# Reading a nanobody's interface with FtsK

The target, DNA translocase FtsK from an uncultured Cohaesibacter species (possibly a single domain): MASAELNSPAEDRQEDMFQPKEEQATPQCPPSDKVLKIAARAAITSERKASTSFVQRRLNIGYNRAASIIEDLEQEGFISPPNHVGKRQILQSENHPT

The starting nanobody: EVQLVESGGGVVQPGGSLRLSCAASGSVSDILNMAWYRQAPGKQRELVALILSNGNTRSADSVKGRFTISRVNAKDTVYLQMNSLRPEDTALYYCYMLQKYDGIRQRYWGQGTLVTVSS

Co-folded model of the target and the binder:
Amino acid sequence: MASAELNSPAEDRQEDMFQPKEEQATPQCPPSDKVLKIAARAAITSERKASTSFVQRRLNIGYNRAASIIEDLEQEGFISPPNHVGKRQILQSENHPT
Amino acid sequence: EVQLVESGGGVVQPGGSLRLSCAASGSVSDILNMAWYRQAPGKQRELVALILSNGNTRSADSVKGRFTISRVNAKDTVYLQMNSLRPEDTALYYCYMLQKYDGIRQRYWGQGTLVTVSS
């Protein structure tokens, strides 16, 4: 009988490591990405700024989230691609399929 | 790697027309947007026209009604039809492409084609 099933089957000791998660703090849920994108459109139009850093500061969100919003707005045609120095234009023209 | 090759630039009289083309070659996958930019001497590069993946277009106010961007679906090629050309349209015109390749957004620029509108 080679199985050393003594008194310590590992799974039997899945006691709680008392390391509570630092916190899934549940303040008010942050706005959804859809809500943030609507707010970003309004802020960009109002202040005529279309940079990632502007969106980050104006919406008080992290860089990656702001960059994702900027890229979505570019893909949707709300703002231009960046030019060779990183500047973008705001494109509020009517959509017309061709 | 993608390469964008522009063609169709040249010298034309005011009121004339030109058609630029830009062909994408290489590792082309999911083209999202294509565009034309231009840069006149002493000015920043500016967007002229943009075509989205769904076919919708955008144009700069200065060229609306005169320039038309279009794309051929079976070829990774974008065109800029320029009508009623003016001396202020003189610039180096650059092709731009945004694609998604393997889930990653990639941006490419062409080397430019010169358009000169002179009397």

The site spans the target's acidic helical stretch E71–E76 and the following loop, including G77, P81, N83 and L91. Numbering runs sequentially along each chain, not by an antibody scheme. All structures and outcomes here are computed, and none has been checked by experiment. Each mutant is compared with the baseline, the best design so far.

## 1. L32R

If L32R goes into the binder, is the complex more or less stable?

Prediction: Less stable. L32 in CDR1 only grazes target Q75, yet the mutant cannot be placed reliably. So faint a contact does not explain the loss.

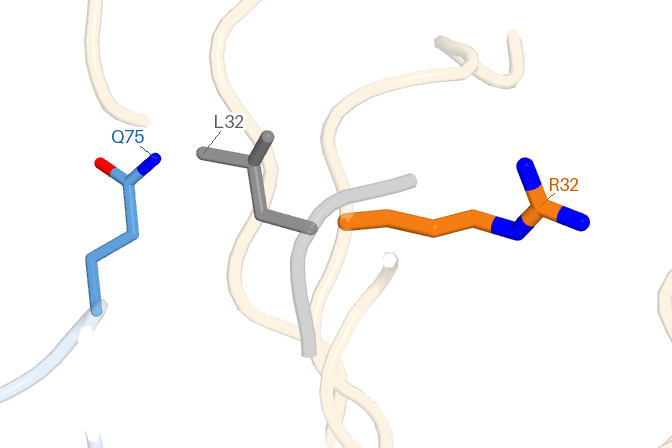
L32R overlaid on the baseline pose near target Q75, with the old side chain gray, the new orange and the target's residues blue. The close-ups each come from a single predicted structure, whose polar contacts are dashed; the text follows the consensus of the predictions, so the two can differ.

## 2. L50T+S59Y

Does L50T+S59Y undermine what the baseline does well?

Prediction: Yes, it undermines it. In CDR2, L50 rests against target P81, while S59 has no lasting partner. The mutant's placement is uncertain; smaller, more polar threonine may cover the proline poorly.

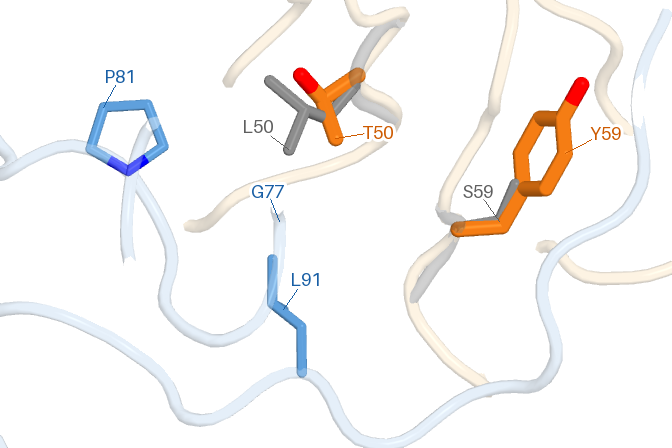
L50T+S59Y overlaid on the baseline pose, with target G77, P81 and L91.

## 3. L50H+T57H

What is L50H+T57H likely to do to binding?

Prediction: Likely diminish it greatly. Histidines replace the leucine against target P81 and a CDR2 threonine that brushes target H96. No dependable pose emerges, and either mutation could be responsible.

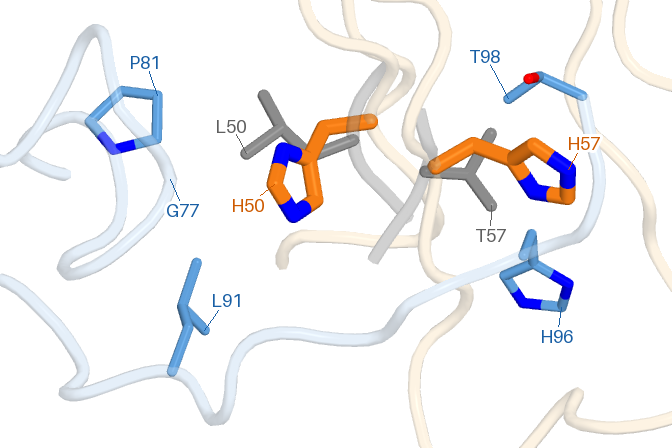
L50H+T57H with target G77, P81, L91 and H96.

## 4. L50A+Y96N

Which word fits the expected binding of L50A+Y96N: stronger or weaker?

Prediction: Much weaker. Binder L50 and CDR3's Y96 both touch target P81, and Y96 hydrogen-bonds to target E74. Shrinking both plausibly uncovers the proline, though the new arrangement is uncertain.

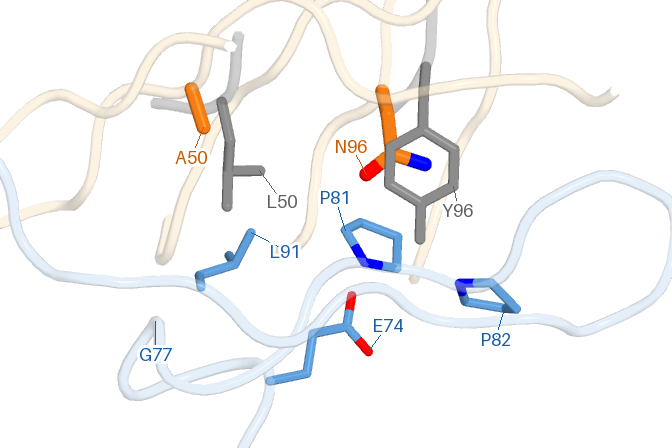
L50A+Y96N with target E74, P81, P82 and L91.

## 5. R58K

With R58K, is the complex more or less stable?

Prediction: About equally stable. R58 in CDR2 hydrogen-bonds to the backbone of target E76 and G77. Lysine loses those bonds but still lies against target G77 and L91 and adds E94, suggesting that a long, positive side chain suffices. The baseline keeps arginine.

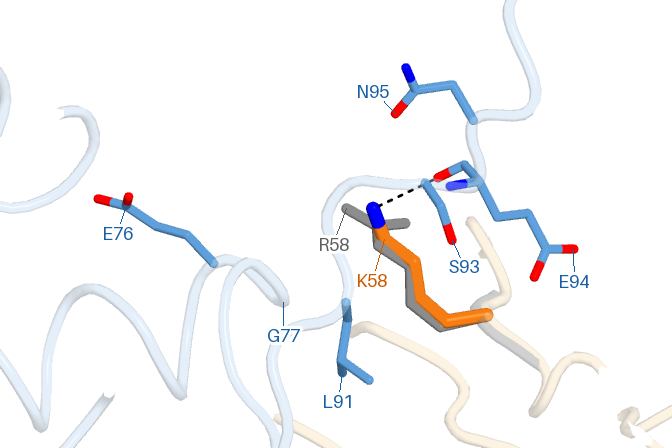
R58K with target E76, G77, L91 and E94.

## 6. T57S+R58S

Does T57S+R58S undercut the baseline's strengths?

Prediction: Yes, it undercuts them. The pose becomes doubtful. Binder T57 has little contact to lose, whereas serine at 58 is probably too short to reach target G77 and L91.

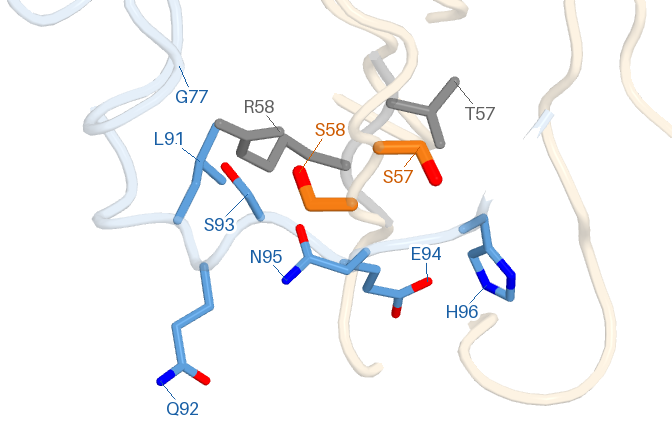
T57S+R58S with target G77, L91 and H96.

## 7. G55Q+R58S

How is G55Q+R58S likely to affect binding?

Prediction: Likely diminish it. G55 in CDR2 makes no consistent contact, and the mutant has no trustworthy pose. A second loss involving R58S points toward the missing arginine without isolating it.

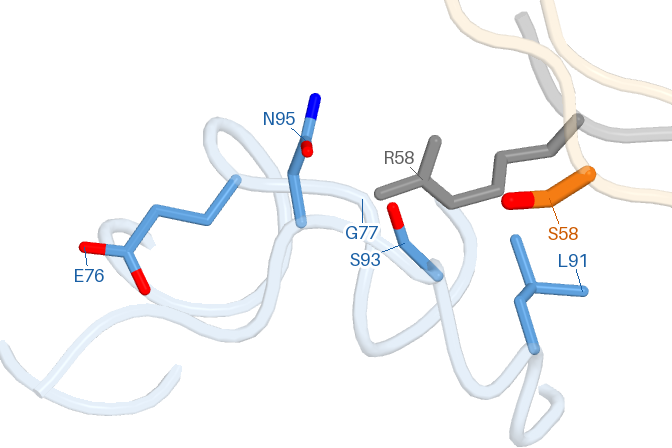
R58S with target E76, G77 and L91.

## 8. N33R+L98R

Stronger or weaker: how is N33R+L98R expected to bind?

Prediction: Much weaker. N33 in CDR1 hydrogen-bonds to the backbone of target E74, a residue that CDR3's L98 just skims. Positive charge should suit this acidic patch, but two bulky arginines may crowd it; the pose is too uncertain to tell.

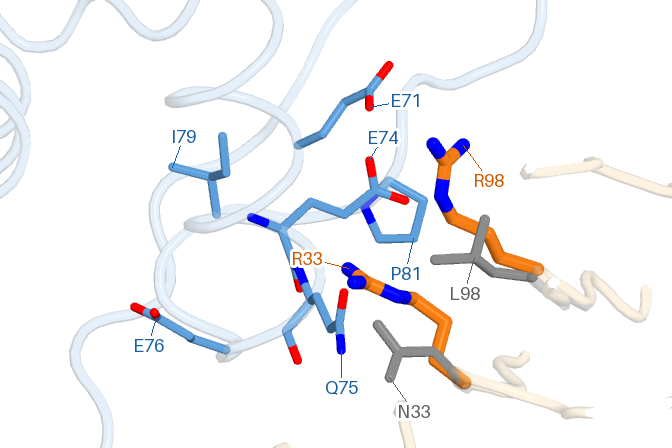
N33R+L98R overlaid on the baseline pose, with target E71, E74 and P81.

## 9. Y96K

If Y96K goes in, is the complex more or less stable?

Prediction: Far less stable. Lysine could in principle pair with target E74, as tyrosine does, yet no convincing pose forms. The aromatic ring against target P81 is probably what it cannot replace.

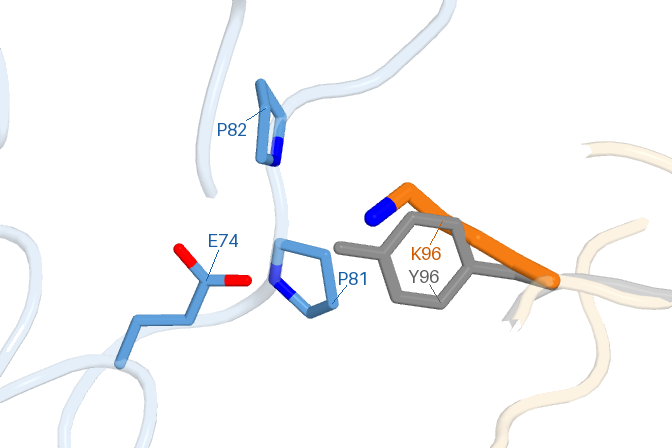
Y96K overlaid on the baseline pose, with target E74, P81 and P82.

## 10. N33G+G55L

Does N33G+G55L undermine the baseline's fit?

Prediction: Yes, severely. Glycine removes the side chain that bonds to target E74's backbone, while leucine at the noncontacting position 55 might strain CDR2. With the placement unresolved, both explanations remain open.

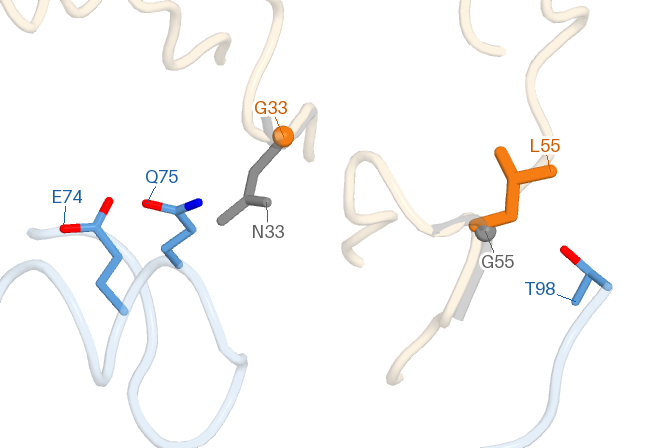
N33G+G55L overlaid on the baseline pose, with target E74, Q75 and T98.

## 11. R105Y

What is R105Y likely to do to binding?

Prediction: Likely nothing. R105 in CDR3 forms salt bridges with target E71 and D72 and a hydrogen bond to Q75. Tyrosine lies against the same residues and hydrogen-bonds to D72, while binder R107 gains a bridge to E71, perhaps compensating. The baseline is unchanged.

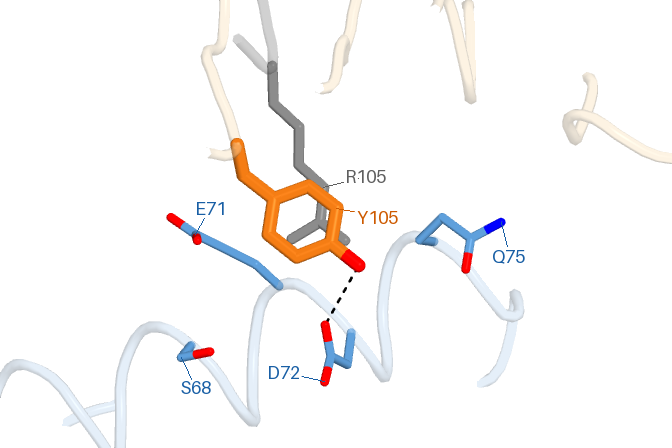
R105Y with target E71, D72 and Q75.

## 12. N56V+R58L

Which describes the modelled binding of N56V+R58L: stronger or weaker?

Prediction: Weaker. N56 in CDR2 only brushes target H96 and P97. Leucine at 58 lacks the reach and charge that arginine and lysine share, which may explain why this mutant finds no settled pose.

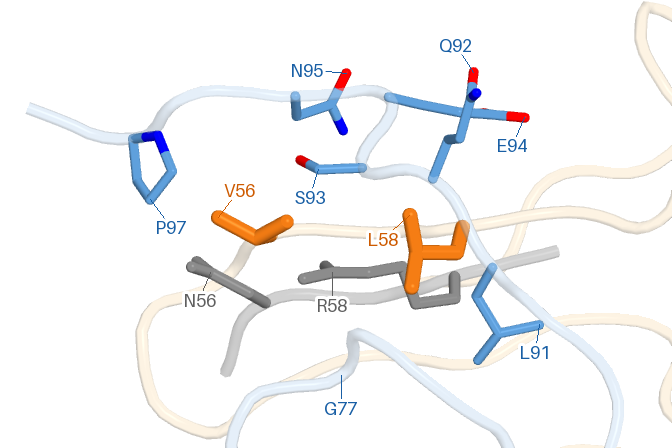
N56V+R58L with target G77, L91 and P97.

## 13. L32H+L52R

Would L32H+L52R make the complex more or less stable?

Prediction: Far less stable. Binder L32 hardly meets the target, but CDR2's L52 nestles against target E76 and G77. Arginine may fit that spot poorly, although the pose is unreliable and L32H could contribute.

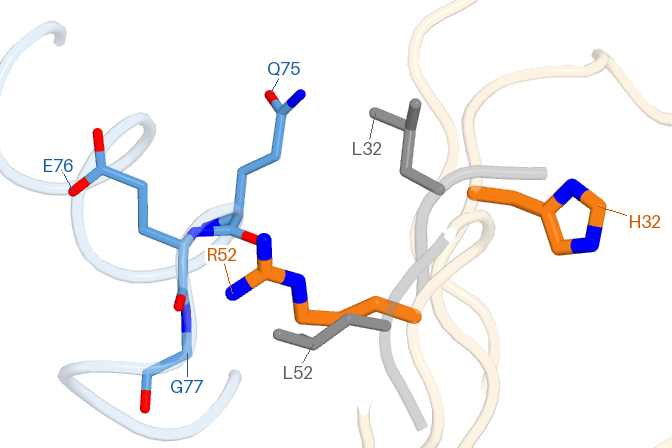
L32H+L52R overlaid on the baseline pose, with target Q75, E76 and G77.

## 14. K100R+R107A

Does K100R+R107A undermine what the baseline does well?

Prediction: No, it builds on it. In CDR3, position 100 gains a light touch on target Q75. Alanine at 107 gives up a salt bridge to target E74 and contact with P82, but removes a positive charge near target R88, and binder R105 takes over the E74 bridge. Neither mutation can be credited alone; both enter the baseline.

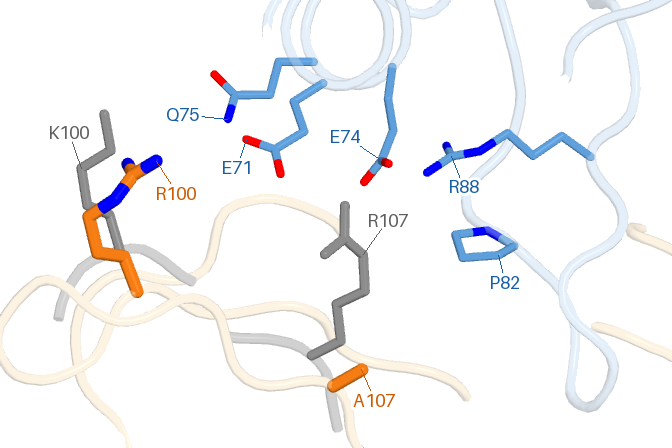
K100R+R107A with target E74, Q75, P82 and R88.

## 15. L50R+R58H

What effect is L50R+R58H likely to have on binding?

Prediction: Likely diminish it greatly. The mutant cannot be positioned with confidence. Arginine at 50 puts charge where leucine meets the target's nonpolar P81, and histidine may not reproduce binder R58's reach across target G77, L91 and S93.

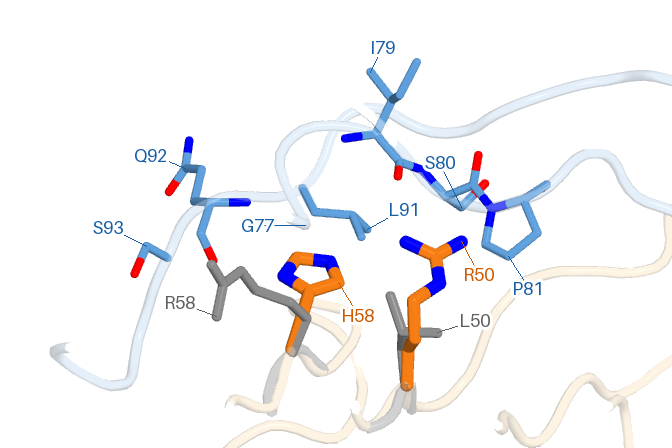
L50R+R58H overlaid on the baseline pose, with target G77, P81, L91 and S93.

## 16. L52H

Is the expected binding of L52H stronger or weaker?

Prediction: Much weaker. In this baseline, binder L52 sits against target G77, and histidine alone leaves the pose in doubt. As the L52R pair also hints, this spot seems to prefer an aliphatic side chain to a polar one.

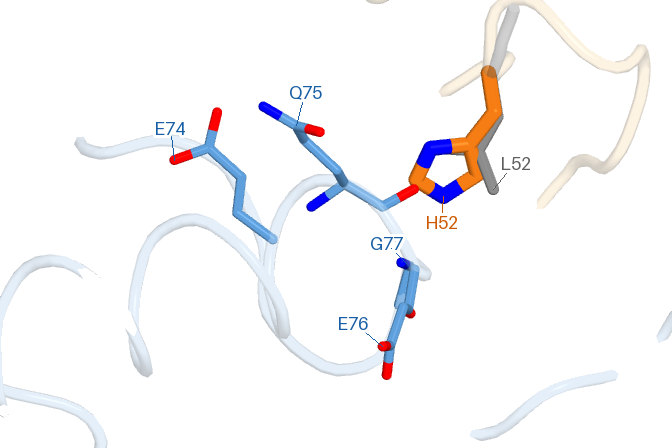
L52H overlaid on the baseline pose, with target Q75, E76 and G77.

## 17. L98K

If L98K goes into the binder, is the complex more or less stable?

Prediction: Far more stable. Where leucine scarcely reaches target E74, lysine forms salt bridges with both E71 and E74. These apparently outweigh its nearness to target R88 and the loss of binder R105's bridge to E74. The earlier N33R+L98R loss may therefore reflect N33R or arginine's bulkier tip. L98K joins the baseline.

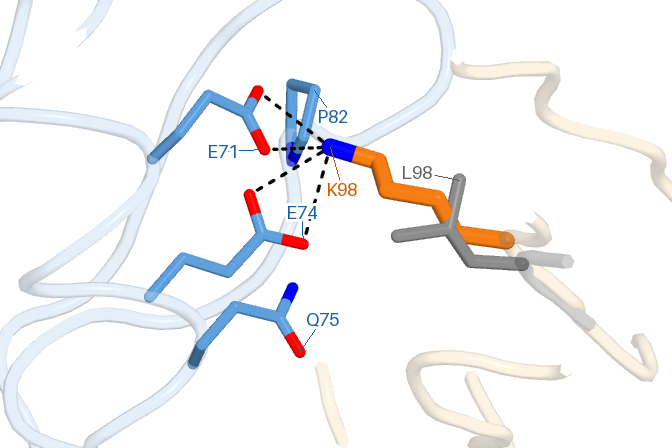
L98K with target E71, E74, Q75 and P82.

## 18. L32G+R105N

Does L32G+R105N undercut the baseline's strengths?

Prediction: Yes, severely. Asparagine at 105 trades a salt bridge and close packing with target E71 for a hydrogen bond, and glycine at 32 loses a faint touch on target Q75. Binder R58 also stops resting on target G77. Lost charge, a looser CDR1 or both could be responsible.

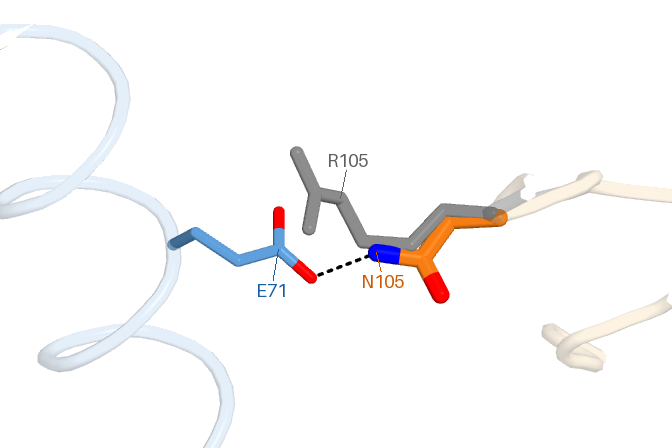
R105N with target E71.

## 19. N33L+A107R

What is N33L+A107R likely to do to binding?

Prediction: Likely enhance it. Leucine at 33 exchanges a hydrogen bond to target E74 for nonpolar contact with P81. The restored R107 bridges target E71 and E74, despite nearby R88. Binder L50 shifts from target P81 to L91, binder L52 leaves G77, and binder L32 and K98 gain hydrogen bonds to target Q75. Both mutations are kept, their separate shares unknown.

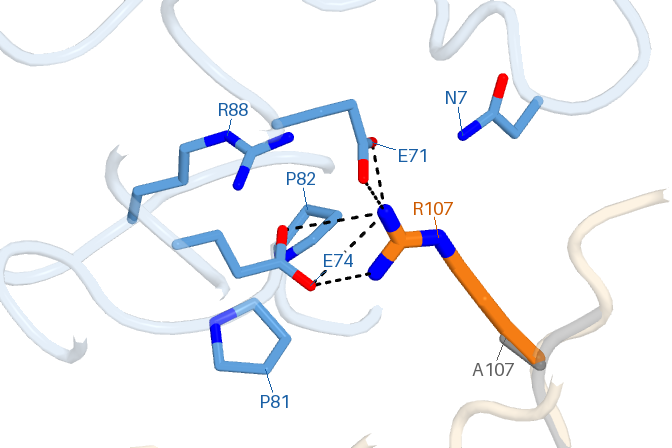
A107R with the previous binder overlaid on the new pose, showing target E71, E74, P81 and R88.

## What the predictions favor

The best design carries N33L+L98K+K100R, with position 107 back to arginine. Its interface is confidently modelled, and its predicted binding is far better than the starting nanobody's.

Its sequence: EVQLVESGGGVVQPGGSLRLSCAASGSVSDILLMAWYRQAPGKQRELVALILSNGNTRSADSVKGRFTISRVNAKDTVYLQMNSLRPEDTALYYCYMKQRYDGIRQRYWGQGTLVTVSS

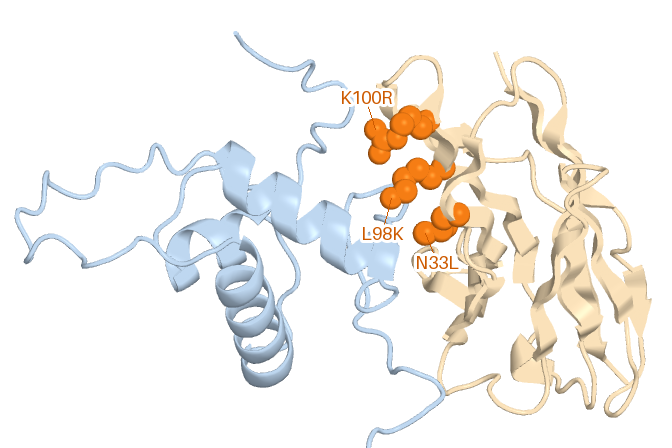
The final complex, with the target pale blue, the binder pale orange and side chains that differ from the start as orange spheres.

The predictions favor positive charge facing target E71 and E74, most clearly lysine at binder position 98, accompanied by R105 and R107. Tyrosine is tolerated at 105 in the starting design, and R100's own contribution is unresolved.

Around target P81 and L91, they favor nonpolar cover from binder Y96, L33 and L50. They also favor leucine at 52 beside the helix end and a long, positive side chain at 58. Framework residues Y37, R45, L47 and W109 line the target's loop but go untested.

The clearest things to avoid are lysine at 96 and histidine at 52. Paired mutations also argue, less directly, against replacing L50 with small or polar residues, shortening 58 or 105, and putting glycine or arginine at 33. Even beside this acidic helix, L32R fares worse, so added charge appears to help only where it can reach a partner.